Client: The target is an HNH endonuclease from Paenibacillaceae: MGGFNPAPKPQHRRRTPKRGAKGKFNTETRNTIIERDGGLCVKCGRSYDDIHHIVFKSQGGSGTVDNGVCVCRGCHSWAHTSNEGRRWFEGYRMRYLI

The starting minibinder is: NDEDDLDFSEEEWEAVRRRFPHIFNPERIKEIAEFLGMSYQDARRRVFRNSRASLKRLKEELAELKQ

The predicted pose of the binder on its target:
């Protein structure tokens, strides 16, 4: 499973296929997502525990603000363990984030 | 309680809706209520309580703009 930063101007060095470097949310992106979501799980309104990649990082999901949402642990598990959860967050992204 | 520190004017509520347009949307709160099996009022209270730090920060920012 496992984190990227298209918007900031890092050292656009190489286009590595390494999943971990490519899709991570950098600190600035994480803070923007948390502020946008009010620190709440967007599904259930509980305080968040993590930031979910809506298009999974392991499947090439970007580390951009429009691919991340705050989630509690339970909803994060739901997104990873069910097609319903995955699709719910994809719908959320289409409706609100892009 | 400390909820009086978050007494927002109508203008400030517009700012809240712009800053947090999704989670404070009544439709979203209704969906949260249905998902959790609680009343709409309880779900709304849950959202406000859990976002208190963010709401307080926004109110402070608005106060600074007013100078």
């Amino acid at each position: 499973m496992g984190g990227f930063n298209p918007a900031p101007k890092p050292q656009h060095r190489r286009r590595t296929p390494k999943r971990g470097a490519k899709g991570k949310f950098n600190t600035e992106t994480r803070n923007t997502i948390i502020e946008r979501d009010g620190g709440l799980c967007v599904k259930c309104g509980r305080s968040y525990d993590d930031i979910h990649h809506i298009v999974f990082k392991s499947q090439g999901g970007s580390g951009t603000v429009d691919n991340g949402v705050c989630v509690c642990r339970g909803c994060h598990s739901w997104a990873h363990t069910s097609n319903e959860g995955r699709r719910w967050f994809e719908g959320y992204r289409m409706r609100y984030l892009i | 309680n400390d909820e009086d520190d978050l007494d927002f004017s109508e203008e400030e509520w517009e700012a809240v809706r712009r800053r947090f347009p999704h989670i404070f949307n009544p439709e979203r709160i209704k969906e949260i209520a249905e998902f959790l099996g609680m009343s709409y009022q309880d779900a709304r209270r849950r959202v406000f309580r859990n976002s208190r730090a963010s709401l307080k920060r926004l109110k402070e920012e608005l106060a600074e703009l007013k100078q």

Consultant: Every structure and binding effect here is computed, not measured, and reflects how a prediction model rates the interface.

Client: What does swapping the binder's glutamate 27 to tryptophan do in helix 2?

Consultant: This mutant ranks far worse than the starting design, our reference. Glu27 forms a salt bridge with target Arg95, which a bulky, neutral ring cannot do. With tryptophan there, the binder has no reliable predicted placement.

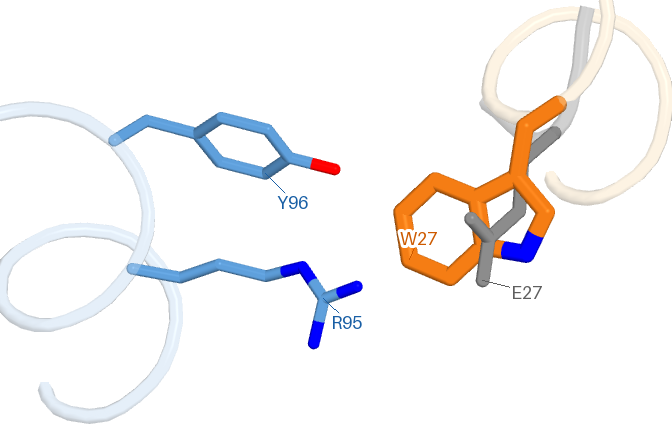
Glutamate 27 to tryptophan, with the old side chain gray, the new one orange, and target Arg95 and Tyr96 blue. These views use one predicted model apiece and draw its polar contacts as dashes; only those that persist from model to model count as bonds in the text.

Client: How about arginine 19 to glutamate, glutamate 27 to aspartate and arginine 28 to leucine?

Consultant: Together they score far below the reference. Binder Arg19 only grazes the target, but Arg28 hydrogen-bonds to the backbone of target Val42 and Lys43 and lies against Trp88 and Tyr96. A leucine side chain cannot make those bonds, and the shorter Asp27 may miss target Arg95. Without a dependable pose, both explanations are guesses.

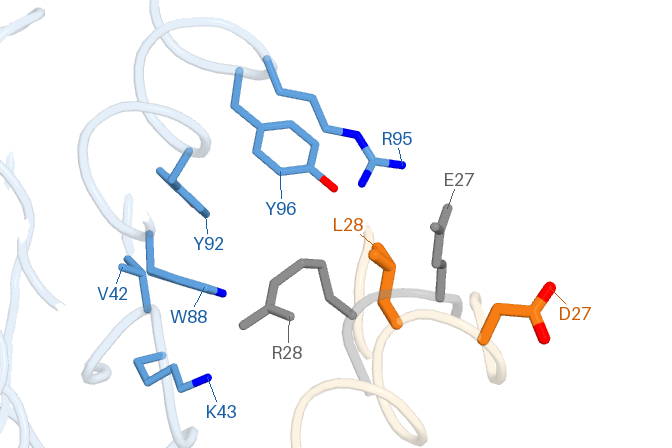
Arginine 28 to leucine and glutamate 27 to aspartate, overlaid on the reference pose near target Val42, Lys43 and Arg95.

Client: And aspartate 2 to asparagine, arginine 18 to glutamate and histidine 22 to lysine?

Consultant: The calculation strongly disfavors this mutant and leaves its docking uncertain. Of the three original residues, only His22, in the loop after helix 1, keeps steady contact, against target Tyr92 and Tyr96. Lysine may suit those rings poorly, though the other swaps could contribute.

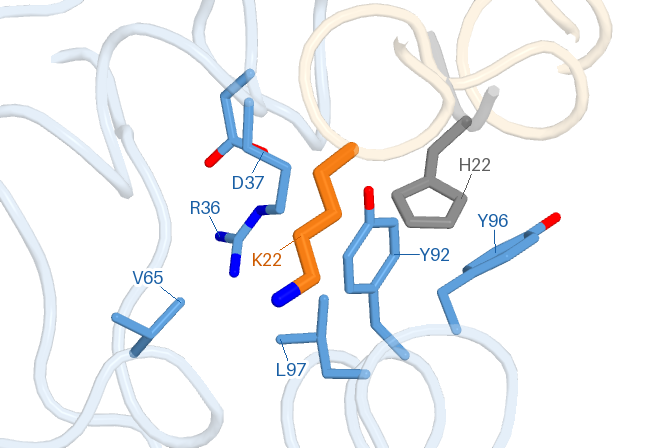
Histidine 22 to lysine, overlaid on the reference pose beside target Tyr92 and Tyr96.

Client: What about isoleucine 23 to methionine with arginine 28 to lysine?

Consultant: That pair ranks much lower, with no trustworthy pose. In the reference, loop residue Ile23 rests on target Leu40. Methionine is more flexible, while lysine keeps Arg28's charge but lacks its flat, branched hydrogen-bonding tip. Either difference could matter.

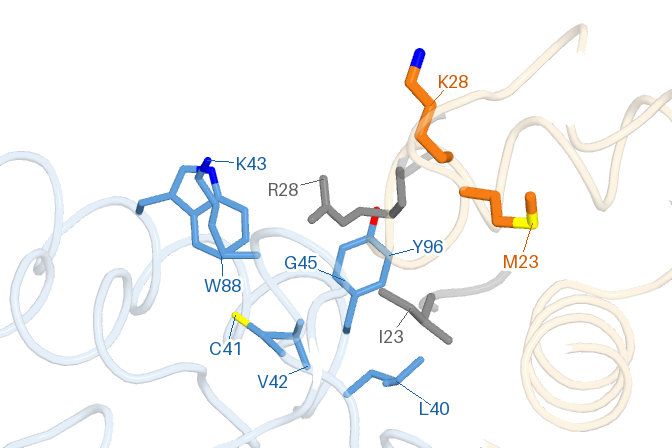
Arginine 28 to lysine and isoleucine 23 to methionine, near target Leu40, Val42 and Trp88.

Client: Take phenylalanine 35 to tyrosine, asparagine 50 to lysine and serine 51 to arginine.

Consultant: The mutant is far inferior by the score. Binder Phe35 normally covers target Lys43 and Cys44. On helix 3, Asn50 and Ser51 meet target Leu40, and Asn50 bonds to the target's Gly45 backbone. Two long, positive side chains might crowd that spot, but the predicted complex is too uncertain to tell.

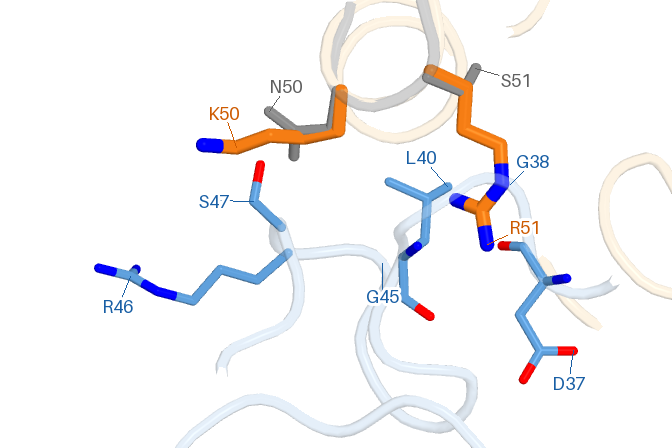
Asparagine 50 to lysine and serine 51 to arginine, overlaid on the reference pose near target Leu40 and Gly45.

Client: What happens with histidine 22 to isoleucine and leucine 36 to glycine?

Consultant: This mutant ranks better and becomes the reference. Ile22 sits against target Tyr92 and Tyr96 as histidine does, while Gly36 gives up a faint touch on target Cys44. Binder Arg28 gains contact with target Tyr92 but loses its bond to Lys43, and binder Glu27 loses its salt bridge. A nonpolar residue may suit the tyrosines better, although neither swap is tested alone.

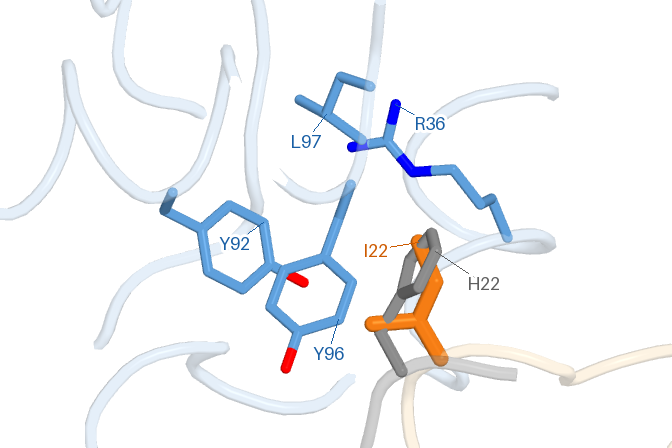
Histidine 22 to isoleucine, beside target Tyr92 and Tyr96.

Client: From there, how do phenylalanine 20 to tyrosine and glycine 36 to asparagine fare?

Consultant: They score below the reference. In the binder's loop, Tyr20 keeps contact with target Gly38 and adds Glu35. Binder Asn36 bonds to the target's Lys43 backbone and touches Cys44, and binder Glu31 meets target Tyr96. These added contacts do not explain the drop.

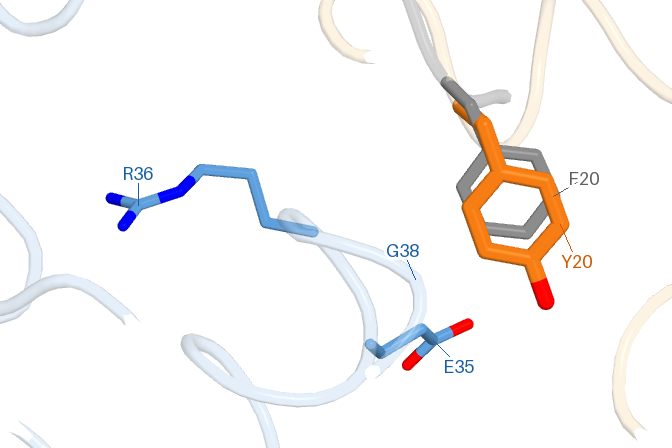
Phenylalanine 20 to tyrosine, near target Glu35 and Gly38.

Client: And isoleucine 23 to valine, arginine 46 to methionine and asparagine 50 to aspartate?

Consultant: That combination ranks lower. Val23 still touches target Asp37 but leaves Leu40. On helix 3, Met46 loses arginine's bond to the target's Cys44 backbone, and Asp50 loses both target Leu40 and the Gly45 bond. Aspartate lacks asparagine's hydrogen-bond donor, which may be part of the cost.

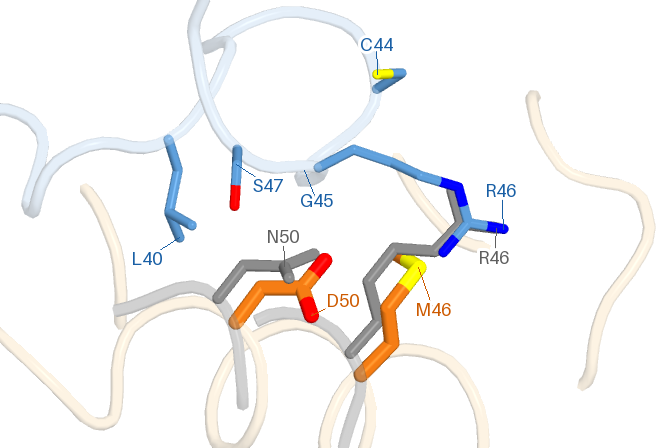
Asparagine 50 to aspartate and arginine 46 to methionine, near target Cys44, Gly45 and Arg46.

Client: What about isoleucine 22 to valine with arginine 46 to asparagine?

Consultant: It ranks far worse, and no convincing complex emerges. Valine offers target Tyr92 and Tyr96 less surface, and asparagine may be too short to reach the target's Cys44 backbone. Their effects cannot be separated here.

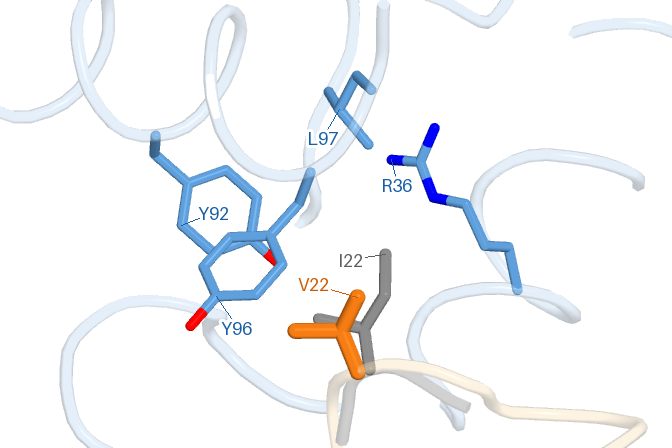
Isoleucine 22 to valine, overlaid on the reference pose beside target Tyr92 and Tyr96.

Client: Consider isoleucine 23 to valine, valine 47 to isoleucine and asparagine 50 to aspartate.

Consultant: These swaps are heavily disfavored by the calculation, leaving the binder's position unresolved. All three original residues touch target Leu40. Reshaping them together may spoil the fit around it, and Asp50 would probably forfeit the bond to target Gly45 again.

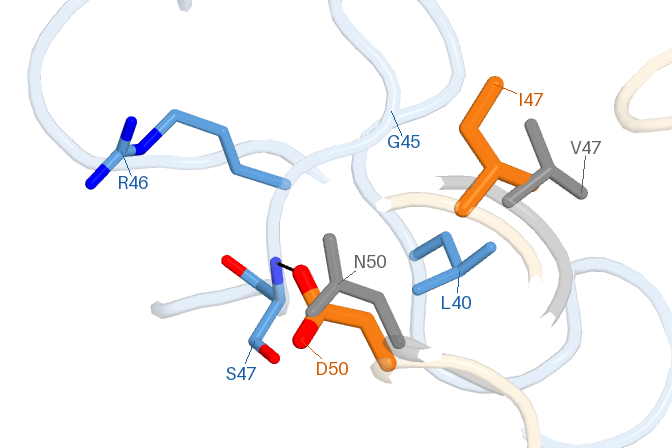
Asparagine 50 to aspartate and valine 47 to isoleucine, near target Leu40 and Gly45.

Client: How does isoleucine 22 to lysine do with valine 47 to isoleucine?

Consultant: It scores far below the reference, without a credible pose. Lysine would bring a charge to target Tyr92 and Tyr96, and Ile47 extra bulk to target Leu40. Each swap also appears in another very low-ranking mutant, but never alone.

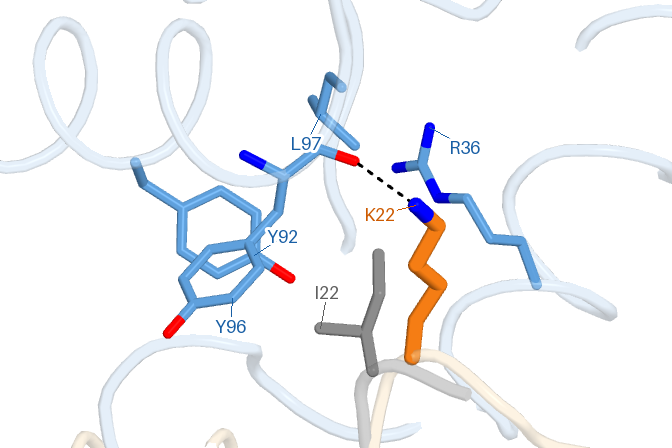
Isoleucine 22 to lysine, beside target Tyr92 and Tyr96.

Client: What about isoleucine 32 to valine, arginine 46 to methionine and serine 54 to phenylalanine?

Consultant: This mutant is superior by the score, so all three swaps enter the reference. On helix 3, Ser54 touches only target Gly38, whereas Phe54 spreads over Ile34, Glu35, Gly38 and Gly39. Val32 stays on target Cys44. Met46 keeps contact with target Gly45 and gives up the Cys44 bond, but removes a positive charge near the target's own Arg46. Binder Asn50 slips off target Leu40. Broader packing and less repulsion plausibly outweigh the losses.

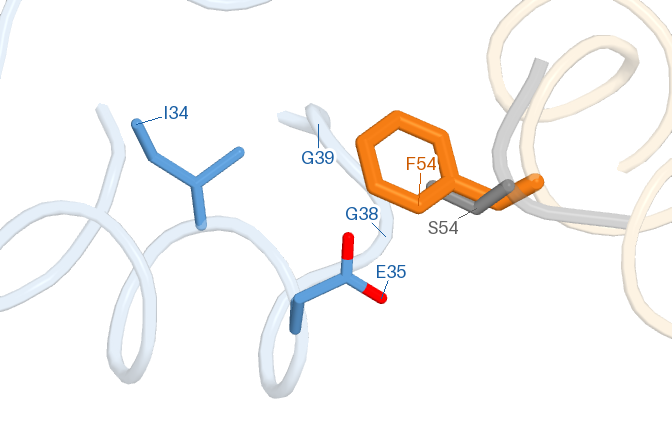
Serine 54 to phenylalanine, with target Ile34, Glu35, Gly38 and Gly39.

Client: And glutamate 31 to methionine, in helix 2?

Consultant: It ranks much lower. In this reference, Glu31 supplies the salt bridge to target Arg95, and methionine leans on Tyr96 instead. Binder Phe20 gains target Glu35, but binder Ile22, Ile23 and Phe54 lose target Tyr92, Asp37 and Glu35, respectively. The charge pair seems to help seat the whole interface.

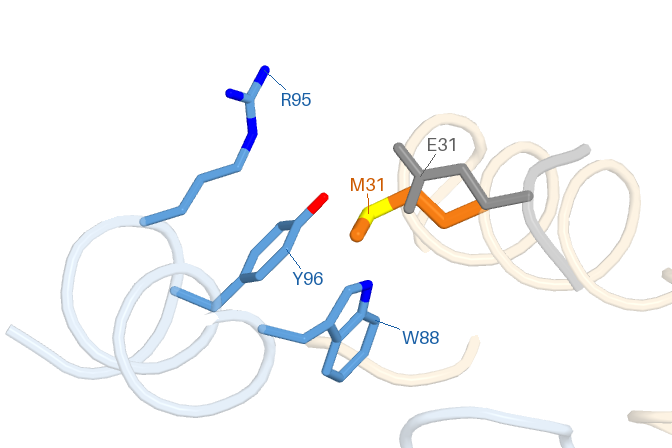
Glutamate 31 to methionine, near target Trp88, Arg95 and Tyr96.

Client: What does phenylalanine 54 to lysine do?

Consultant: By the score, it is far inferior. Of the ring's target partners, lysine retains only Gly38. Binder Ile22 also loses target Tyr92, and binder Ile23 and Ser51 lose target Leu40. This single swap suggests that the ring's broad coverage matters to the reference.

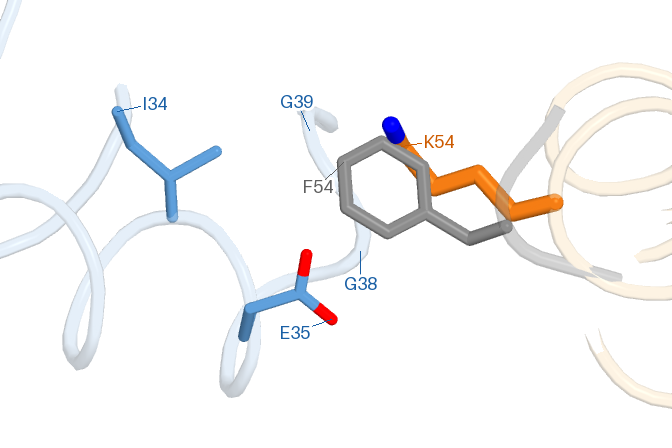
Phenylalanine 54 to lysine, with target Ile34, Glu35, Gly38 and Gly39.

Client: And phenylalanine 35 to arginine, in helix 2?

Consultant: The calculation strongly disfavors it and cannot place the binder reliably. Phe35 lies over target Lys43 and Cys44. Arginine probably sacrifices that nonpolar fit while putting a positive charge beside the lysine.

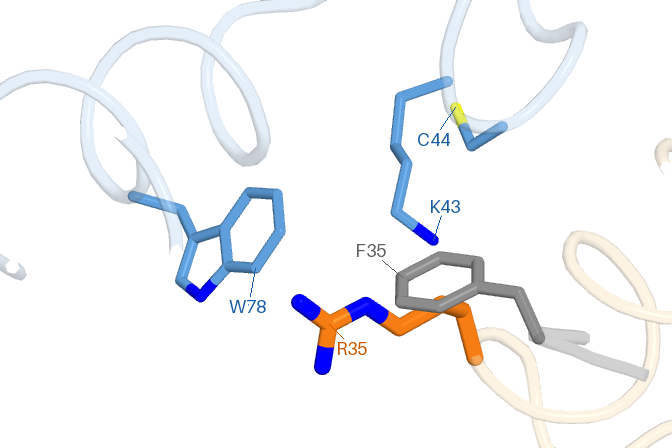
Phenylalanine 35 to arginine, near target Lys43, Cys44 and Trp78.

Client: How about isoleucine 23 to valine by itself?

Consultant: It ranks higher and is carried forward. Val23 keeps isoleucine's contacts with target Asp37 and Leu40, and binder Ser51 gains a hydrogen bond to the target's Gly38 backbone. The smaller residue may let the binder settle closer. Both earlier mutants with Val23 also carry Asp50 and build on a different reference, so their lower ranks may reflect that context.

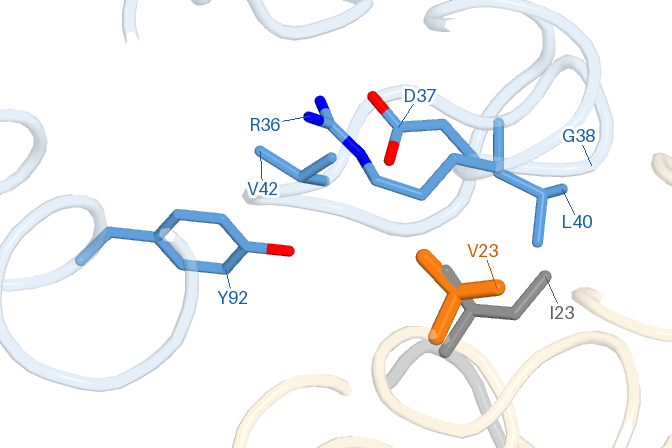
Isoleucine 23 to valine, near target Asp37, Gly38 and Leu40.

Client: Which design is best overall?

Consultant: That last mutant, which ranks far better than the start and has a confidently predicted interface. It carries Ile22, Val23, Val32, Gly36, Met46 and Phe54: NDEDDLDFSEEEWEAVRRRFPIVFNPERIKEVAEFGGMSYQDARRMVFRNSRAFLKRLKEELAELKQ

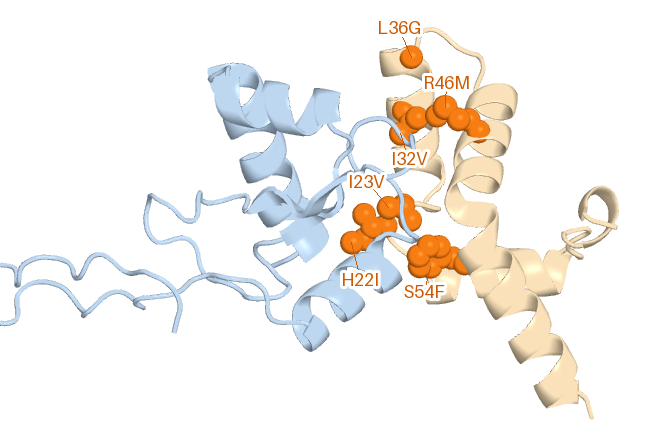
The final complex, with the target pale blue, the binder pale orange and side chains that differ from the start as orange spheres.

Client: So what does this target want from a binder?

Consultant: The predictions favor close packing along the target's loop from Gly38 to Arg46, with hydrogen bonds to its backbone. Binder Phe54 covers the area around target Gly38, and binder Phe35 covers target Lys43 and Cys44. Compact valines at binder positions 23 and 47 meet target Leu40, while binder Arg28, Asn50 and Ser51 supply the hydrogen bonds. Against the target's last helix, the predictions favor nonpolar isoleucine at binder position 22 for Tyr92 and Tyr96, and glutamate at 31 for Arg95.

Single swaps give the clearest warnings: avoid trading binder Phe35 or Phe54 for positive residues, Glu31 for methionine or, in the starting design, Glu27 for tryptophan. Combined swaps argue more tentatively against Lys22, Ile47, Asp50 and replacing Arg28. Extra contacts alone do not ensure a better rank, so aim to keep the aromatic packing, backbone bonds and salt bridge together.